# Recognition of a bacterial immunity protein by a helical minibinder

A loop tryptophan was the most distinctive residue of the site examined on Immunity protein 21, from a polymorphic toxin system of Pseudonocardiaceae. Its indole offered a broad face for packing and a ring NH for hydrogen bonding. Variants of a 91-residue minibinder were compared at this site. All structures and binding effects described here came from computation, and none was measured.

Target sequence: MARLLAALDEHVTVEWGKFGLIDDDRVEPGEPGWSALGSPETMLTGKNGAIFRSGGAMHLAAVRLESWDGPAELPEGQWDVVWEDEVPLTSGVLRLATVTTWAPEGTLRLSGPGVYAMRVHCRGREAAAEVGSMPYTEEAVEHWVMQFWPR

Starting binder sequence: SEEDQMTPEEIVEIAAILRETMRKVKEEIEEQRAGLEPKNGLLISPEKLKRINRLRLEVLRRIDLAGQPGSPVTKKHADEALAEFLKAVEE

Predicted structure:
């Protein structure tokens, strides 16, 4: 049975409907980085990261990253959308990325360099779409859980 | 109109300018907090940072609208907001 090794809980600013995931060896999420910002994909994965499309244009989202030693247990609760992909990571140290503003500073150290399975869960996308462009609430309405384990 | 719609490529270019500018603002603030000599000779006050962020958010709002079909907001409007943001950072 797989075990949860570590987790990181952050709030990330969504801008232009996007935020990202970066391996600490890079300054931009995945390849080709922010040049793919205009992509319509909900999740665009590349080497050393990914770009995610939120349900809302500009707001604060809650994001949990989890390091597992094997295929993760499904997170509790109900989730609107689930994606699975693989992400090659050259350091295995993850942080979140923002389009223009300062990103949260926390990092999550996985099990070293390698190719990781990534399973991404999101809820609250419709509520996020209703926030509009003035998202100065105390509480995130969109929630993400992203689980990583070595392949 | 659709002919005036900002392309994804144009949006990426503006976002990159905002991102690099905010990186420099962060570096300057961190140097000020560490007691190092200010590179620009002036502190970035909380009031200046609030204004910089307000102007950054206006650029983001305009590129979002300018990327939508039929929007009355155009690339020119986004460029004007960007110029105002850059001017405020330099003040």
């Amino acid at each position: 049975m797989a075990r949860l090794l570590a987790a990181l809980d952050e709030h990330v600013t969504v801008e232009w409907g996007k935020f990202g995931l970066i391996d600490d060896d890079r300054v931009e999420p995945g390849e080709p980085g922010w040049s793919a910002l205009g992509s319509p994909e909900t999740m665009l994965t590349g080497k050393n990261g990914a770009i995610f499309r939120s349900g809302g244009a500009m707001h604060l989202a809650a994001v949990r990253l989890e390091s597992w030693d094997g295929p993760a247990e499904l997170p509790e609760g109900q989730w609107d959308v689930v994606w699975e992909d693989e992400v090659p990571l050259t350091s295995g140290v993850l942080r979140l990325a923002t389009v223009t503003t300062w990103a949260p500073e926390g990092t999550l150290r996985l099990s070293g360099p390698g190719v990781y399975a990534m399973r991404v869960h999101c809820r609250g996308r419709e509520a996020a779409a209703e926030v509009g462009s003035m998202p100065y609430t105390e509480e995130a309405v969109e929630h993400w859980v992203m689980q990583f384990w070595p392949r | 109109s659709e002919e005036d719609q900002m392309t994804p490529e144009e949006i990426v270019e503006i976002a990159a300018i905002l991102r690099e500018t905010m990186r420099k603002v962060k570096e300057e603030i961190e140097e000020q907090r560490a007691g190092l000599e200010p590179k620009n000779g002036l502190l970035i006050s909380p009031e200046k940072l609030k204004r910089i962020n307000r102007l950054r958010l206006e650029v983001l709002r305009r590129i979002d609208l300018a990327g939508q079909p039929g929007s009355p907001v155009t690339k020119k409007h986004a460029d004007e907001a960007l110029a105002e943001f850059l001017k405020a950072v330099e003040e």

That tryptophan, the target's Trp16, initially lay against binder residues Ile11, Ile63 and Asp64. The binder's first two helices also covered the target loop running from Val99 to Trp102 and formed salt bridges with the target's Glu15 and Glu105. Each design was made from, and compared with, the best one so far, called the template.

1. With tryptophan in place of the binder's Arg19, the target was predicted to be engaged far less well than by the template. In helix 1, the arginine had rested against the target's Trp34 and Thr100 and donated a hydrogen bond to the backbone of Val99. The variant could not be placed reliably on the target. A rigid indole probably could not reproduce the reach of a flexible chain with a polar tip.

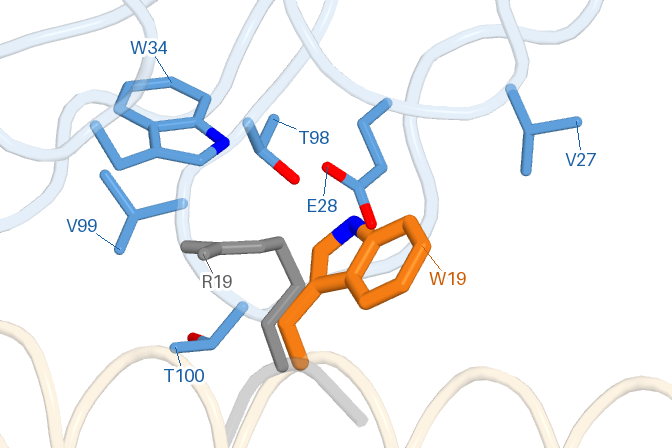
Tryptophan (orange) in place of binder Arg19 (gray), with target residues including Trp34, Val99 and Thr100 in blue. In every panel, a dashed line is a polar contact in that particular model; only those that persist from model to model count as bonds in the text.

2. Given arginine in place of Leu60, in helix 2, the design was expected to fall far short of the template in binding. The leucine had packed against the target's Glu15 and Met58, whereas the variant had no dependable binding geometry. Although Glu15 offered an opposite charge, the space was perhaps too confined for a long, strongly hydrated side chain.

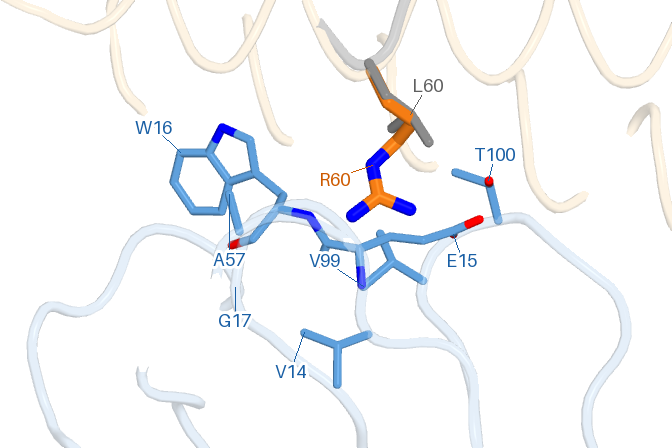
Arginine in place of binder Leu60, laid onto the template's pose near target Glu15, Trp16 and Thr100.

3. Leucine in place of Pro8 was assessed, and the computed verdict was beneficial. The proline, early in helix 1, had only grazed the target's Gly38, while leucine packed against both Gly38 and Trp16. The longer hydrocarbon side chain plausibly buried more surface at this end of the interface. This design became the template.

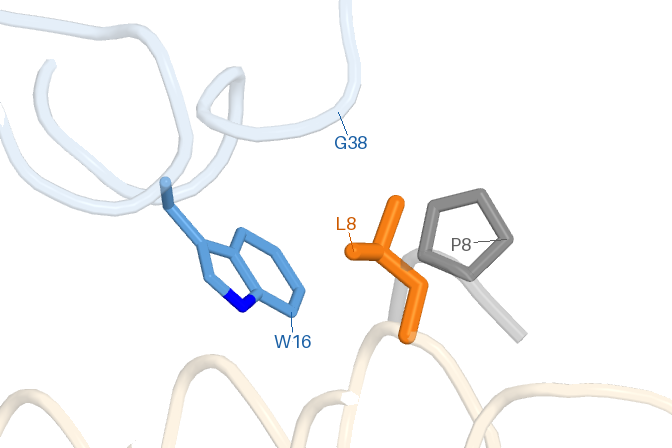
Leucine in place of binder Pro8, with target Trp16 and Gly38.

4. Methionine in place of Ile29, in helix 1, was predicted to be a setback. Both side chains lay against the target's Trp102, so the contacts did not explain the difference. Ordering the more flexible methionine may have carried a cost, and isoleucine was retained.

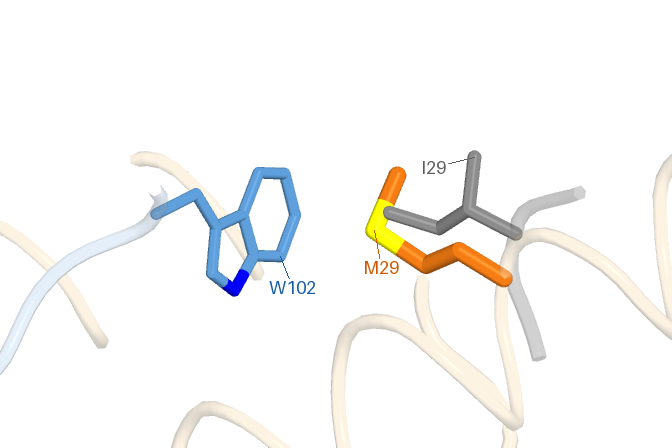
Methionine in place of binder Ile29, with target Trp102.

5. Putting glycine in place of Leu8, phenylalanine in place of Arg19 and glutamine in place of Lys26 was expected to make binding much weaker. All three sat in helix 1. Leu8 had covered the target's Trp16 and Gly38, Arg19 had bonded to its Val99 backbone, and Lys26 had lain on Trp102 while pairing with Glu105. No trustworthy complex emerged for the variant. Since a packing group and two charged donors were removed together, the loss could not be assigned to one mutation.

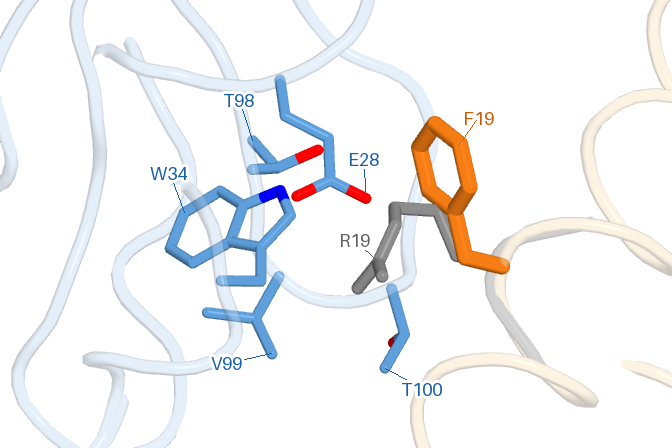
Phenylalanine in place of binder Arg19, laid onto the template's pose near target Glu28, Trp34 and Val99.

6. The change to valine in place of Leu60 helped predicted binding. Leucine had contacted the target's Glu15 and Met58, and valine instead met Trp16 and Thr100. Elsewhere, binder Val12 reached target Trp34, binder Met22 reached Thr101, and binder Asp64 gained a hydrogen bond to Trp16, although binder Arg56 lost its bond to Thr101. A compact nonpolar residue may have let the helices settle more snugly, a reading consistent with the poor result for arginine here. Val60 joined Leu8 in the template.

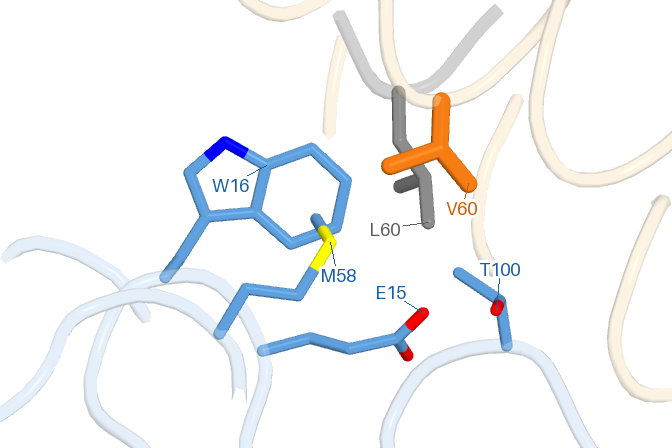
Valine in place of binder Leu60, with target Glu15, Trp16, Met58 and Thr100.

7. With aspartate in place of Leu8, tyrosine in place of Leu49 and phenylalanine in place of Glu90, modelled engagement was far poorer than with the template. Leu8 had by now been resting on the target's Leu37 and Gly38, but aspartate merely brushed Gly38. Tyr49 in helix 2 kept the leucine's contact with target Trp102, and position 90 in helix 3 made no lasting contact in either form. Binder residues Val12, Arg19 and Met22 each lost some packing. A short carboxylate facing a nonpolar patch was a plausible cause, though it was not tested alone.

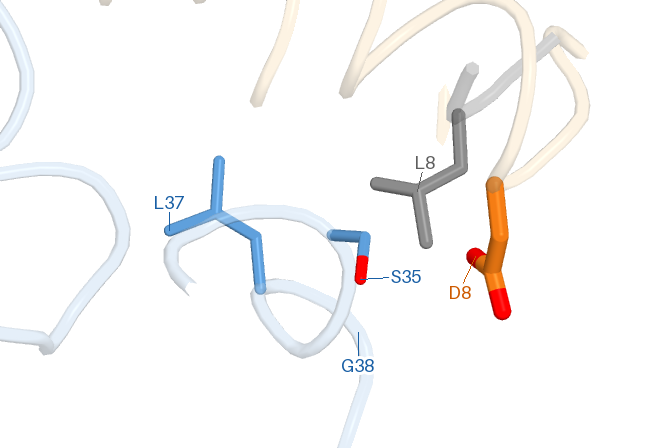
Aspartate in place of binder Leu8, with target Ser35, Leu37 and Gly38.

8. Given histidine in place of Leu18, the design was expected to bind far less well than the template. This helix 1 leucine had leaned on the target's Thr100, and the variant could not be positioned with confidence. Threonine carries a methyl group as well as a hydroxyl, and an aliphatic neighbor probably suited it better than a flat, polar imidazole that must shed water to be buried.

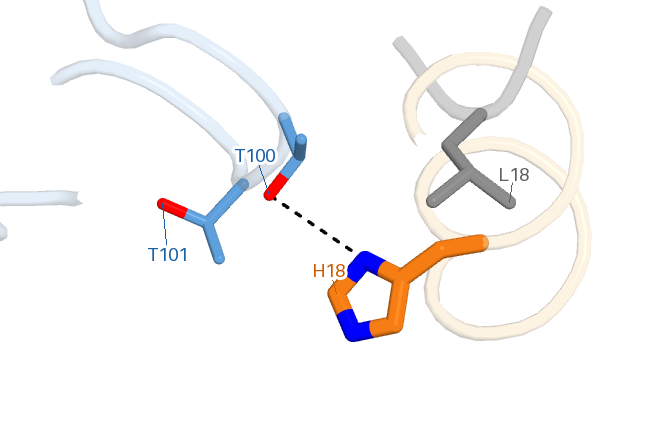
Histidine in place of binder Leu18, with target Thr100 and Thr101.

9. Serine in place of Arg19, arginine in place of Lys26 and tryptophan in place of Ile63 were assessed together, and the computed verdict was strongly detrimental. Ser19 touched the target's Thr100 and bonded through its own backbone to Thr101. It lacked, however, the Val99 hydrogen bond and the salt bridge to target Glu28 that Arg19 made in this template. Arg26 preserved the contacts with target Trp102 and Glu105 but approached the like charge of target Arg95. In helix 2, Trp63 scarcely met target Trp16, on which isoleucine had packed. Losing Arg19 may have mattered most, given design 1, but the three effects were not separated.

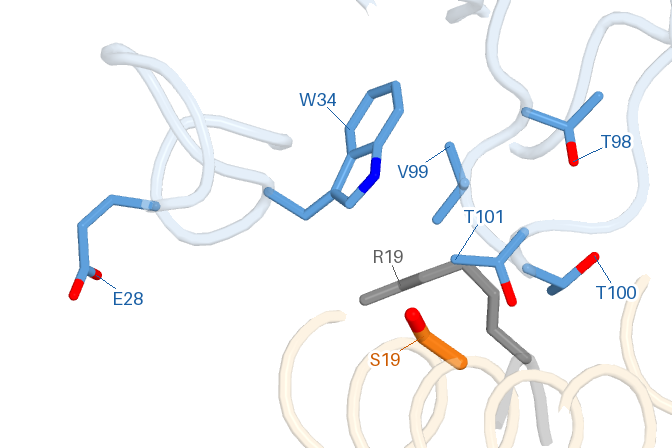
Serine in place of binder Arg19, with target Glu28, Val99, Thr100 and Thr101.

10. Methionine in place of Val12, in helix 1, was predicted to be a large setback. Valine had fitted against the target's Trp34 and Leu37, and methionine kept only Leu37. Binder residues Leu8, Arg19 and Ile29 also lost their packing on target Gly38, Val99 and Trp102, respectively. Such widely spread losses suggested that the longer side chain disturbed the seating of the whole helix.

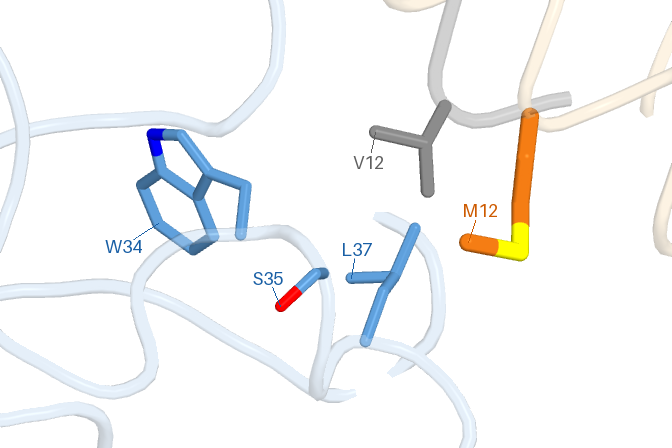
Methionine in place of binder Val12, with target Trp34, Ser35 and Leu37.

11. Introducing arginine in place of Lys26, arginine in place of Glu30 and serine in place of Ile63 was expected to make binding tighter. Arg26 maintained the packing on target Trp102 and the salt bridge to Glu105. One turn along helix 1, Glu30 had held a negative charge near that same glutamate, whereas Arg30 made no persistent contact, so a repulsion was presumably relieved. Ser63 exchanged packing for a hydrogen bond to target Trp16, which also gained binder Ile14 and Ala15 as neighbors. Meanwhile, binder Val12 left target Trp34 and Leu37, and binder Met22 lost its backbone bond to Trp102. No mutation could be credited individually, and all three entered the template.

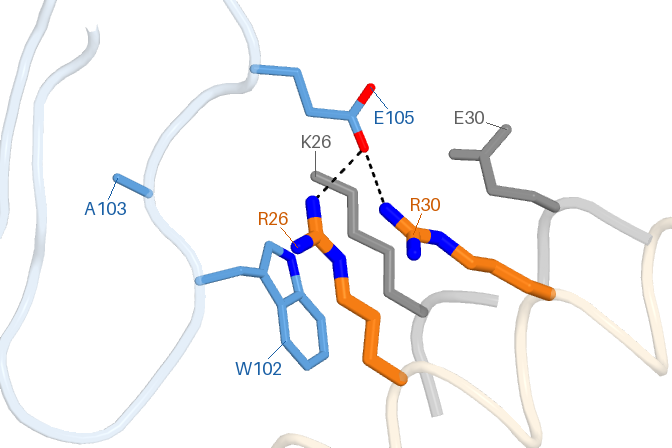
Arginines in place of binder Lys26 and Glu30, with target Trp102, Ala103 and Glu105.

12. The change to phenylalanine in place of Ser63 hurt predicted binding. The serine's hydrogen bond to target Trp16 gave way to a glancing contact, and binder Ile14 lost its packing on the indole. A new bond from the backbone of binder Val60 to Trp16 apparently did not compensate. Like tryptophan in design 9, phenylalanine seemed unable to stack on the target ring from this position.

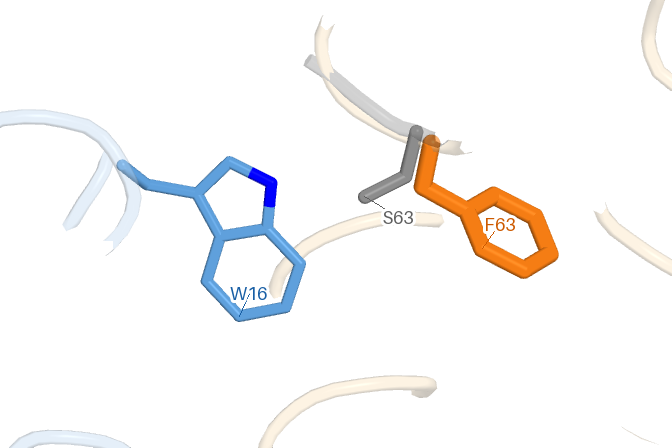
Phenylalanine in place of binder Ser63, with target Trp16.

13. With tryptophan in place of Ile11, methionine in place of Val25 and phenylalanine in place of Leu57, the target was predicted to be held far less well than by the template. In helix 1, Trp11 kept target Trp16 and added Leu37 and Gly38, while Met25 lost the valine's faint contact with Trp102. In helix 2, Phe57 extended beyond target Met58 to Ser133 and Pro135. Yet binder Ile14, Met22 and Val60 lost contact with target Trp16, Thr101 and Glu15, respectively. The larger rings may have gained local contacts at the expense of overall fit, although no single mutation was isolated.

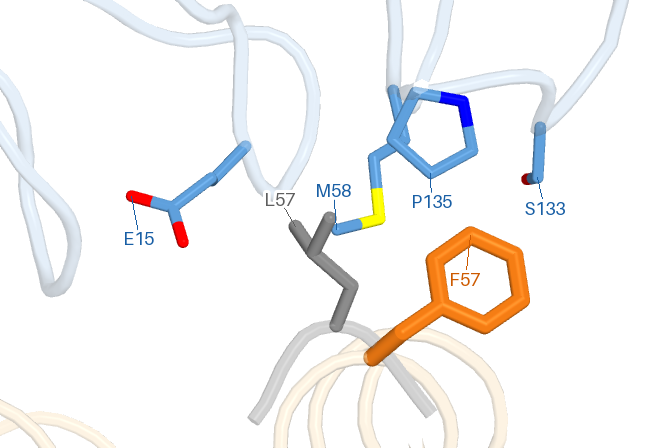
Phenylalanine in place of binder Leu57, with target Glu15, Met58, Ser133 and Pro135.

14. Given leucine in place of Ala15, in helix 1, the design was expected to fall far below the template in binding. Alanine had sat against the target's Trp16, while leucine reached Leu37, Val99 and Thr100 instead. Binder Ile14, Met22 and Val60 lost the same contacts as in design 13. The methyl group probably allowed a close approach that a larger side chain obstructed.

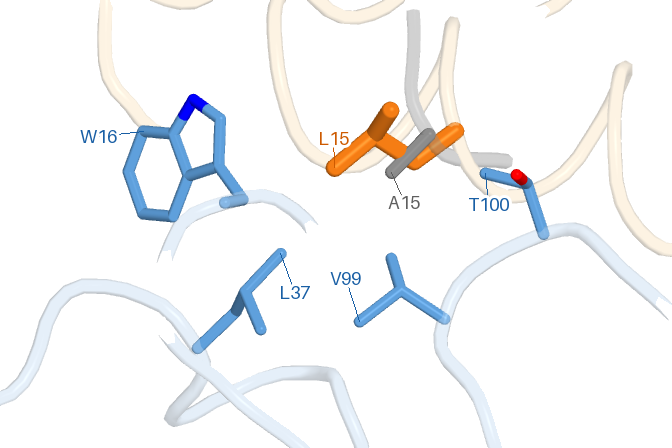
Leucine in place of binder Ala15, with target Trp16, Leu37, Val99 and Thr100.

15. Tyrosine in place of Arg19 received a strongly detrimental computed verdict. Arginine had packed against target Trp34 and bonded to the Val99 backbone. Tyrosine only skimmed these residues and the target's Val27, Glu28 and Thr100, and binder Ile14 again parted from Trp16. Every design with an aromatic residue or serine at position 19 had fared much worse, suggesting that the site called for both the length and the hydrogen bond donors of arginine.

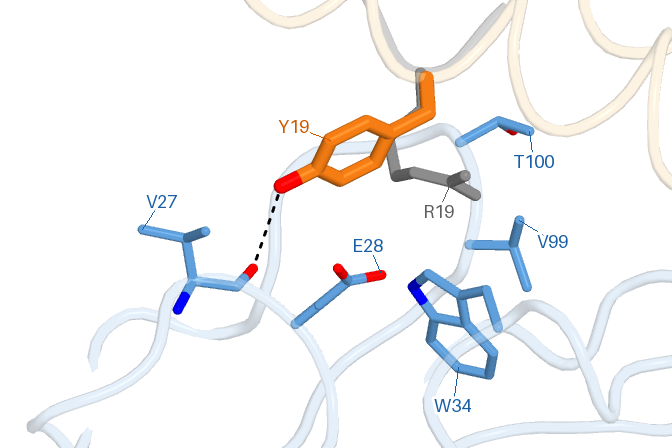
Tyrosine in place of binder Arg19, with target Val27, Glu28, Trp34, Val99 and Thr100.

Design 11 was the best overall, carrying Leu8, Arg26, Arg30, Val60 and Ser63 as its differences from the start. It was predicted to bind far better than the starting design, and its interface was modelled with confidence.

Final binder sequence: SEEDQMTLEEIVEIAAILRETMRKVREEIREQRAGLEPKNGLLISPEKLKRINRLRLEVVRRSDLAGQPGSPVTKKHADEALAEFLKAVEE

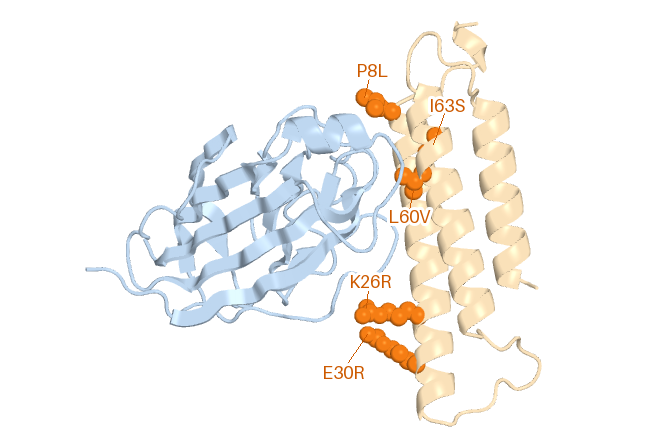
The final complex, with the target pale blue, the binder pale orange and the side chains that differ from the start as orange spheres.

The predictions favored a binder that surrounded the target's Trp16 with modestly sized side chains: aliphatic Ile11 and Ile14, a small Ala15, a compact Val60 and a hydrogen-bonding Ser63. Leucine at binder position 8 extended the nonpolar surface to target Gly38. Along the target's Val99 to Trp102 loop, they favored nonpolar Leu18 and an arginine at position 19 that reached the backbone. Binder Met22 and Arg56 also held this loop, the latter pairing with target Glu15, though neither was varied. Near target Glu105, the preferred design had a long cation at position 26 and no acid at position 30.

The predictions disfavored replacing binder Arg19, and placing histidine at position 18, arginine at 60 or methionine at 29. They also weighed against added bulk at positions 12 and 15 and an aromatic ring at 63. Close fit and well-placed polar groups appeared to serve this target better than larger side chains that touched more of it.